Nanobody design against a clostridial YokE-like PH domain-containing protein

Target sequence: MAIKIYTENFPEKIMEKLFSNHVISQKDDILAVYVNTFLGHINDACIITPEKIIQWINKRNAVERKVLSFKKIKDITYEEKGLYGYINYHLSTKKTFVIKLNRQDGEKFYNLSRETWEKSEE

Starting nanobody, numbered sequentially along the chain: EVQLVESGGGLVQPGGSLRLSCAASGFTISDYTIAWFRQAPGKEREGVSGINTEIETIYYADSVKGRFTISSDNAKNTVYLQMNSLRPEDTAVYYCARKSPDDDSDDLFGGFDYWGKGTLVTVSS

Backbone model:
């Protein structure tokens, strides 16, 4: 397994896989990419754009894509538990959208998410 | 009363396309996960795709990813399933269903409490 966060110089092969799996489109302005690959395939990914967070997960029998607009977010919090970092996106509706990442990468991706979200509110 | 009414099924040749509609009444679809299921003769019902527009979550079974697209029109309180590149094995009765708001499991295709009556899709030459 290979886990990487990119904020620039996005690898062409990774971007091609994200497009072909319909994780991102030509309309998306990509600020950061978290990607977890295994044997040349993407297991999961998280994408930060100026307006939204995209999460994509390749589950055993299904693929799941979640999109969260920054306009729906009231707060973003972060906690670590066991081997994982949890980024909690608190919605105005009191519901919480949660991203689970490896502990090593969680705080970095949280900081990127929060910085982008704060800028989107200016 | 909660109701889900599917439409758009029919007979189509392999490689063809169909668009299914699931018209909901008695609740607002944007507050729930809505999913499509299918059941072929002699087989168990299986999940196809689901959508939750509150958090813009969309998911697909591996057997249909890249060929089927789920979407919604919240103003019409309707969920759609665009089915492209249809194969004979897609032949089934297609149902839409609403996930219970009390279900907190990780099962993408579990915990559905209201079901439509289904619409038949036949893919055959």
């Amino acid at each position: 397994m290979a886990i990487k966060i990119y904020t620039e110089n996005f690898p062409e092969k990774i971007m091609e896989k994200l497009f072909s799996n319909h994780v991102i489109s030509q309309k998306d302005d990509i600020l950061a990419v978290y990607v977890n690959t295994f044997l040349g395939h993407i297991n999961d990914a998280c994408i930060i754009t100026p307006e939204k967070i995209i999460q994509w997960i390749n589950k055993r029998n299904a693929v799941e894509r979640k999109v969260l607009s920054f306009k729906k977010i009231k707060d973003i919090t972060y906690e670590e538990k066991g081997l994982y970092g949890y980024i909690n996106y608190h919605l105005s509706t009191k519901k919480t959208f949660v991203i689970k990442l490896n502990r090593q990468d969680g705080e970095k991706f949280y900081n990127l998410s929060r910085e982008t979200w704060e800028k989107s509110e200016e | 009363e909660v109701q889900l009414v599917e439409s758009g099924g029919g007979l189509v040749q392999p490689g063809g396309s169909l668009r299914l509609s699931c018209a909901a009444s008695g609740f607002t679809i944007s507050d729930y996960t809505i999913a499509w299921f299918r059941q072929a003769p002699g087989k168990e019902r299986e999940g196809v795709s689901g959508i939750n527009t509150e958090i813009e979550t969309i998911y697909y079974a591996d057997s249909v990813k890249g060929r089927f697209t789920i979407s919604s029109d919240n103003a019409k309180n309707t969920v759609y399933l665009q089915m492209n590149s249809l194969r004979p094995e897609d032949t089934a009765v297609y149902y839409c269903a609403r996930k219970s708001p009390d279900d907190d499991s990780d099962d993408l295709f579990g915990g559905f409490d209201y079901w439509g009556k289904g619409t038949l899709v036949t893919v055959s030459s």

Every structure and binding outcome described here is a computed prediction, not a measurement.

Round 1. What does Glu54Ile/Glu56Leu/Thr57Ser in CDR2 do to the starting nanobody, the first parent?

Result: Predicted binding is greatly impaired, and the variant cannot be reliably placed on the target. In the parent, Glu54 forms a salt bridge with target Lys95 and a backbone hydrogen bond to target Lys72. Glu56 forms a salt bridge with that same Lys72, and Thr57 rests against target Glu64 and Lys66. Removing both acids may be costly, but the three effects cannot be separated.

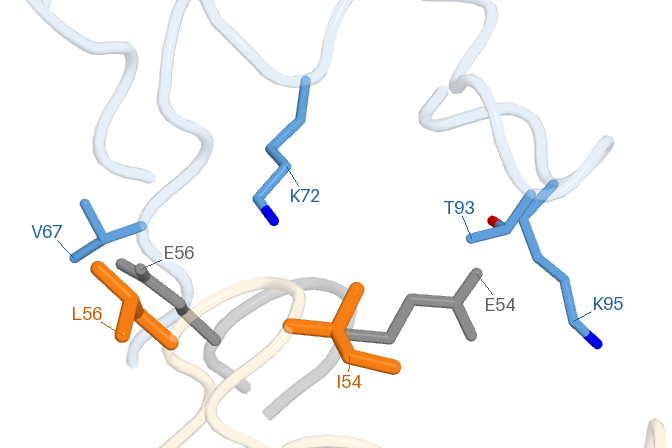
Glu56Leu and Glu54Ile near target Val67, Lys72, Thr93 and Lys95, with old side chains gray, new ones orange and target residues blue. Throughout, dashed lines are the polar contacts of just the one model drawn; the description keeps to bonds found in a majority of the models.

Round 2. How does Leu108Met in CDR3 fare?

Result: It ranks far worse, with no dependable binding geometry. Leu108 lies against target Lys59. Methionine is also hydrophobic, but it is unbranched and more flexible, so leucine's shape may matter here.

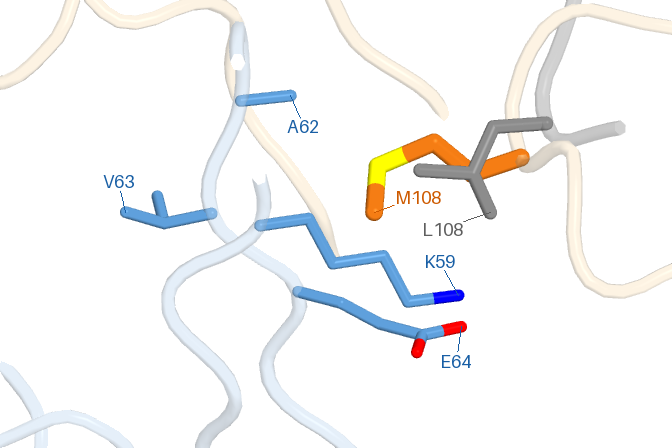
Leu108Met with target Lys59, Ala62, Val63 and Glu64.

Round 3. What follows from Glu56Leu alone?

Result: Computed binding goes down sharply, and the placement becomes uncertain. Besides bridging to target Lys72, Glu56 lies against target Val67 and shares a main-chain hydrogen bond with it. Leucine could in principle keep the Val67 contacts but cannot form the salt bridge, which this parent may depend on.

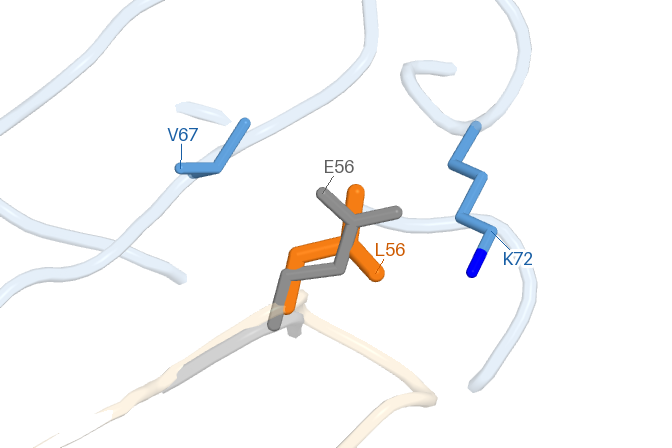
Glu56Leu beside target Val67 and Lys72.

Round 4. What about Asp31Gly/Glu54Asp/Glu56Ala, spanning CDR1 and CDR2?

Result: The variant is far inferior by the score and has no well-defined complex. Asp31 has no consistent target contact to lose. Aspartate keeps the charge at 54 but has less reach toward target Lys95, while alanine at 56 gives up the bridge to target Lys72. Either could contribute.

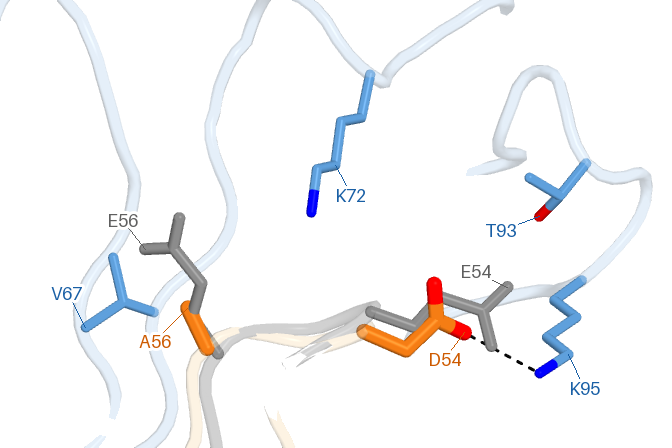
Glu56Ala and Glu54Asp with target Val67, Lys72, Thr93 and Lys95.

Round 5. How does the CDR2 pair Glu56Leu/Ile58Thr compare with the parent?

Result: The modelled interaction gets much weaker, leaving no trustworthy structure. Ile58 meets target Arg65 through a main-chain hydrogen bond, which threonine could also make. Glu56Leu alone already causes a large drop, and Thr58 does not offset it.

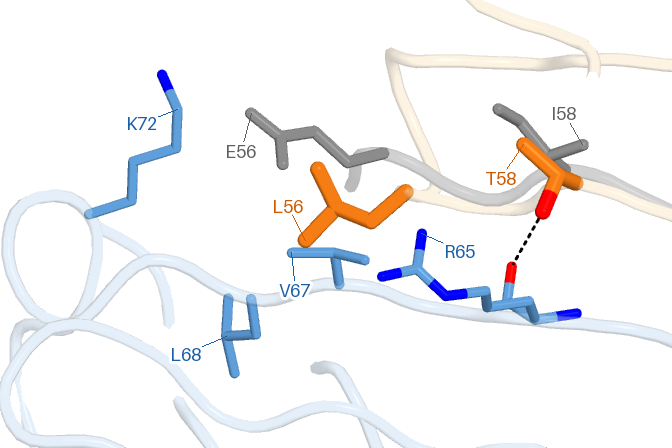
Glu56Leu and Ile58Thr with target Arg65, Val67, Leu68 and Lys72.

Round 6. What happens with Ile58Thr/Tyr59Phe, also in CDR2?

Result: The pair is predicted to improve binding, and this variant becomes the parent. Thr58 keeps the main-chain bond to target Arg65, and Phe59 lies against target Glu64 as tyrosine did. The nanobody's Leu108 now reaches that glutamate too. Threonine is a polar residue well suited to extended strands, and phenylalanine preserves the ring without its hydroxyl. The pair may let both loops settle more closely, though neither mutation can be credited alone.

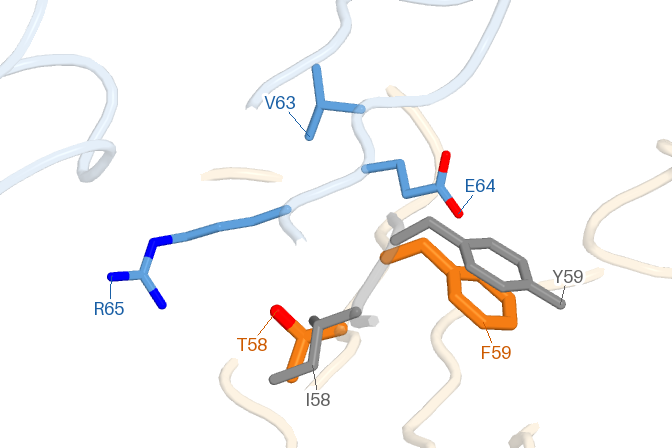
Ile58Thr and Tyr59Phe beside target Val63, Glu64 and Arg65.

Round 7. What is the effect of Glu56Leu/Pro101Glu/Asp106Gly, across CDR2 and CDR3?

Result: It ranks better, and all three mutations are carried forward. Leu56 keeps both the main-chain bond and the side-chain contact with target Val67, and neighbouring Ile55 gains contact with target Leu91. Position 101 has no lasting target contact before or after, and 106 only grazes target Lys59 in both forms.

Unlike in rounds 3 and 5, Glu56 in this parent already lacks its salt bridge to target Lys72, so leucine may sacrifice little while offering a hydrophobic partner to the valine. The CDR3 mutations might also help by changing the loop's shape. The same mutation can fare differently in a different background.

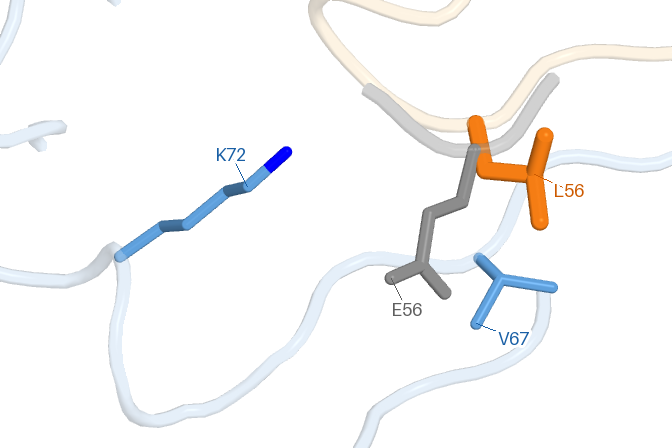
Glu56Leu next to target Val67 and Lys72.

Round 8. Where does Leu56Met/Phe59Leu/Leu108Phe leave the design?

Result: Computed binding falls steeply, and no reliable arrangement emerges. In the parent, Leu56 contacts target Val67, Phe59 contacts target Glu64, and Leu108 contacts target Lys59 and Glu64. All three positions stay hydrophobic, which suggests that shape matters too, although the responsible position is unknown.

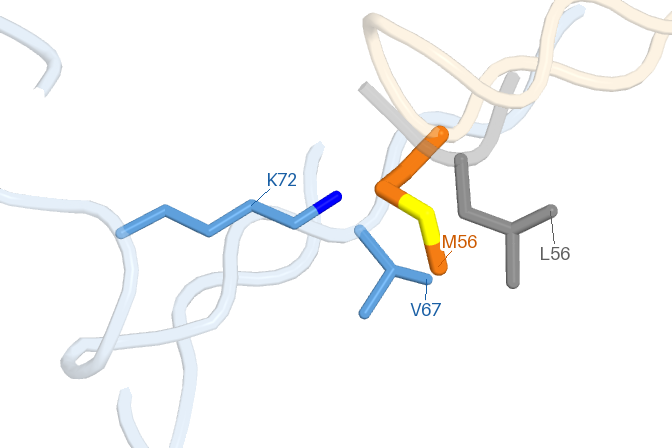
Leu56Met laid onto the parent's pose, with target Val67 and Lys72.

Round 9. What does Thr57Glu do in CDR2?

Result: It is predicted to impair binding severely, and the complex is no longer well determined. Thr57 sits against target Glu64 and Lys66. A glutamate might pair with the lysine, but it also brings negative charge near the target's acid and gives up threonine's compact, branched shape. Those costs plausibly dominate.

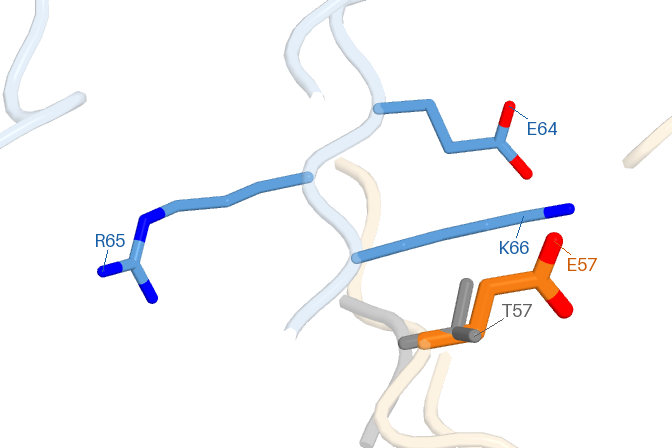
Thr57Glu overlaid on the parent's pose, with target Glu64, Arg65 and Lys66.

Round 10. How does Leu56Arg/Leu108Thr compare?

Result: This variant ranks far below the parent and has no credible placement. Arginine replaces a hydrophobic partner of target Val67 with a positive charge on a lysine-rich surface. Threonine offers less nonpolar surface than Leu108 to target Lys59 and Glu64. Either mutation could account for the drop.

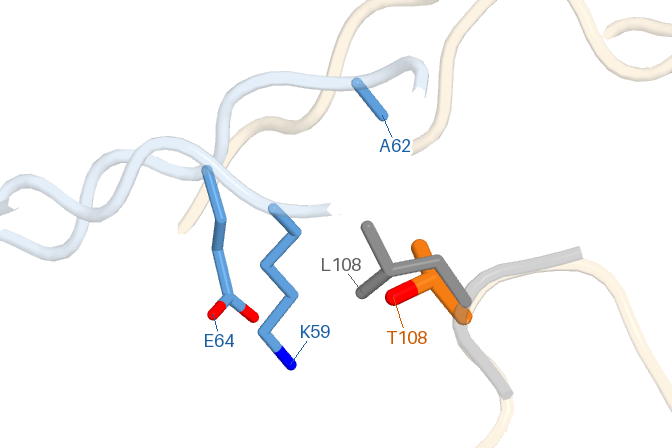
Leu108Thr superimposed on the parent's pose, with target Lys59, Ala62 and Glu64.

Round 11. What comes of Thr57Ser/Phe59Tyr/Leu108Pro?

Result: The modelled interaction gets far weaker, and its geometry is unresolved. All three parent residues touch target Glu64. Tyrosine at 59 is compatible with the starting complex, so suspicion falls more on serine, which lacks threonine's methyl group, and proline, which constrains the CDR3 backbone. Neither is tested alone.

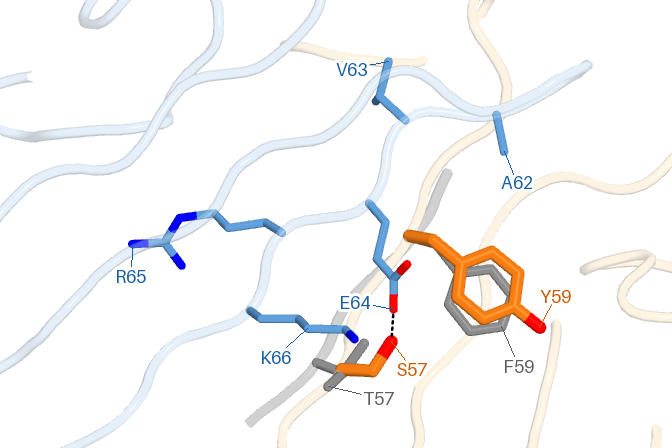
Thr57Ser and Phe59Tyr with target Ala62, Val63, Glu64, Arg65 and Lys66.

Round 12. What is the outcome of Thr57Val/Gly106Ser?

Result: By the score it is greatly inferior, with no secure position on the target. Valine resembles Thr57 in shape but puts a methyl in place of the hydroxyl beside charged target Glu64 and Lys66. Gly106 only brushes target Lys59, yet serine could restrict the loop. The contacts do not settle which matters.

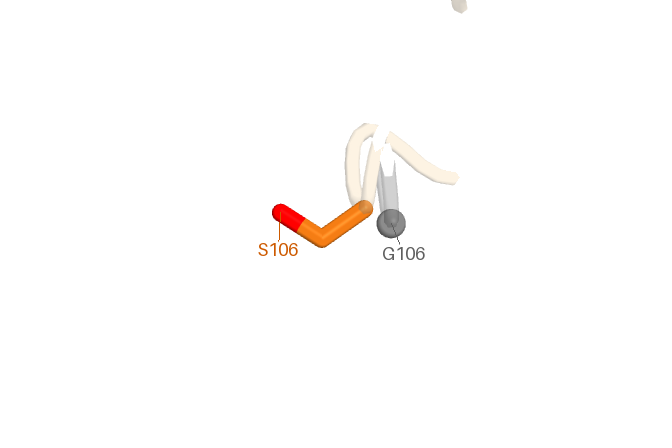
Gly106Ser laid onto the parent's pose, with no target residue close enough to be drawn.

Round 13. How does Ile55Asn/Thr57Ser in CDR2 perform?

Result: Computed binding goes far down, and the docking is uncertain. The parent's Ile55 nestles against target Leu91 and Phe97, a hydrophobic patch that polar asparagine would be expected to suit poorly. Serine also trims the side chain facing target Glu64 and Lys66, so the loss cannot be pinned on 55.

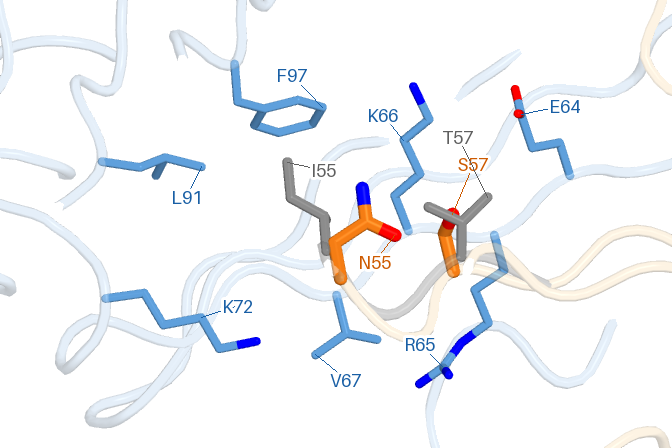
Ile55Asn and Thr57Ser overlaid on the parent's pose, with target Glu64, Arg65, Lys66, Val67, Lys72, Leu91 and Phe97.

Round 14. What does Phe59Met do by itself?

Result: It ranks much worse, and no convincing complex is found. Phe59 lies against target Glu64, as Tyr59 does in the starting design. A flat, rigid ring probably covers that side chain in a way flexible methionine cannot, which would also fit the leucine variant in round 8.

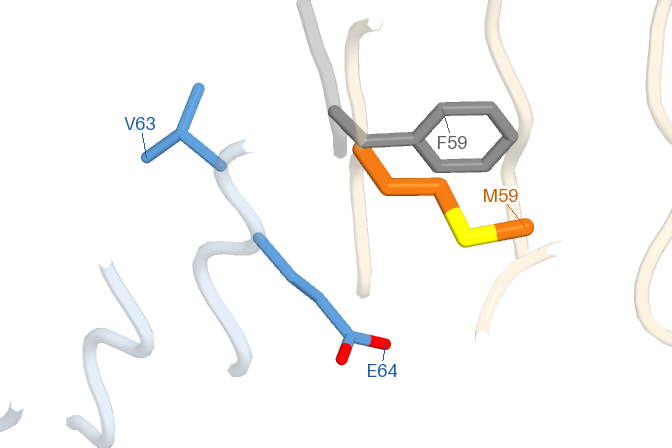
Phe59Met beside target Val63 and Glu64.

Round 15. What does Leu56Tyr do by itself?

Result: The modelled interaction gets stronger, and this variant is the new parent. Tyr56 keeps leucine's main-chain hydrogen bond and side-chain contact with target Val67. Its broad ring may cover the valine more fully, but the contacts are unchanged and do not explain the gain.

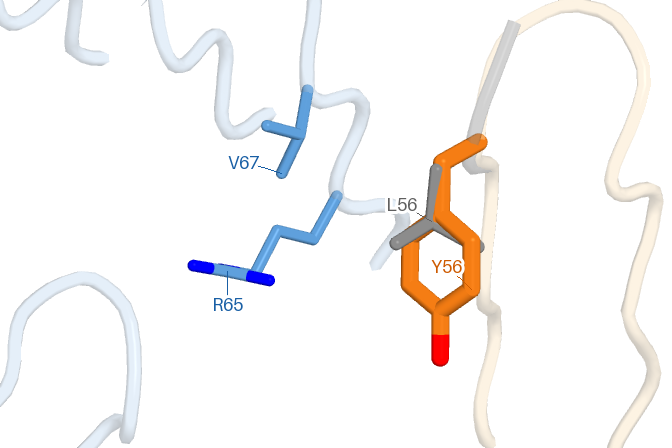
Leu56Tyr beside target Arg65 and Val67.

Round 16. What follows from Thr53Ala/Thr58Tyr/Phe109Leu, in CDR2 and CDR3?

Result: A large loss of binding is predicted, with no reliable structure. Thr53 and Phe109 make only glancing contact with target Lys72 and Ala62, respectively, though they may support their loops. Thr58 shares a main-chain bond with target Arg65, which a bulky tyrosine might disturb. The cause remains open.

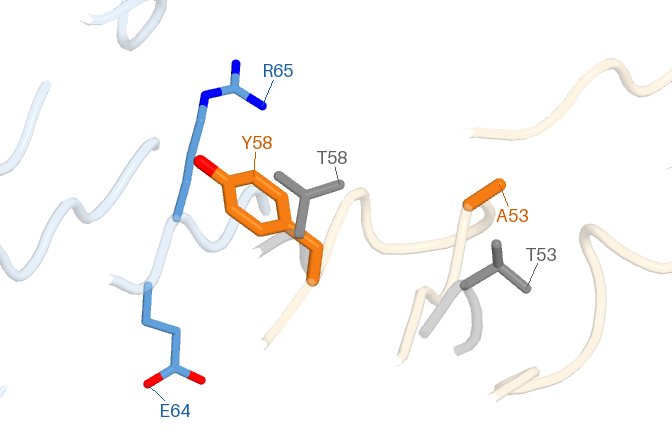
Thr58Tyr and Thr53Ala with target Glu64 and Arg65.

Round 17. How does Glu54Trp/Gly106Trp/Phe109Ile fare?

Result: It is far inferior by the score and cannot be placed with any certainty. Tryptophan cannot reproduce the salt bridge from Glu54 to target Lys95. The other mutations add bulk at 106 and remove a ring at 109, both at the fringe of the interface, and could distort CDR3.

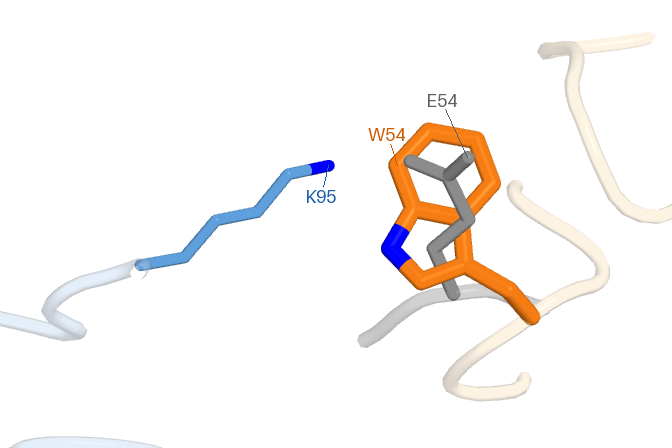
Glu54Trp superimposed on the parent's pose, with target Lys95.

The best design overall comes from round 15. It carries Glu56Tyr/Ile58Thr/Tyr59Phe/Pro101Glu/Asp106Gly relative to the start, ranks far better than the start, and has a confidently predicted interface.

Final nanobody: EVQLVESGGGLVQPGGSLRLSCAASGFTISDYTIAWFRQAPGKEREGVSGINTEIYTTFYADSVKGRFTISSDNAKNTVYLQMNSLRPEDTAVYYCARKSEDDDSGDLFGGFDYWGKGTLVTVSS

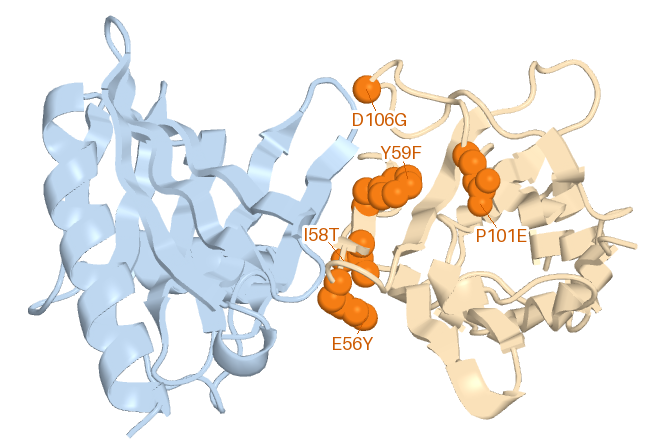
The whole final complex, with the target pale blue, the nanobody pale orange and side chains that differ from the start as orange spheres.

For this target, the predictions favor a binder that runs CDR2 and the adjoining framework alongside a target strand, as if extending a sheet. Nanobody Tyr56, Thr58, Tyr60 and Asp62 make main-chain hydrogen bonds with target Val67, Arg65, Val63 and Asn61, respectively. Nanobody Asp62 also bonds to the backbone of target Ala62, and nanobody Lys65 rests against target Val63.

Around this pairing, the favored side chains are glutamate at 54 for target Lys95, hydrophobic isoleucine at 55 for target Leu91 and Phe97, and tyrosine at 56 over target Val67. Threonine suits 57, between target Glu64 and Lys66, and also fits at 58. An aromatic ring at 59 covers target Glu64, and leucine at 108 meets target Lys59. The cases for 54, 55 and 58 rest on contacts and combined mutations, while Glu101 and Gly106 are retained without evidence of individual benefit.

The single mutations argue against glutamate at 57, methionine at 59 or 108, and leucine at 56 in the starting background, where Glu56 still bridges to target Lys72. Every variant that replaces Glu54, Thr57 or Leu108 ranks far worse, often with other mutations present, so the predictions favor leaving these residues in place, even when a substitute looks chemically similar.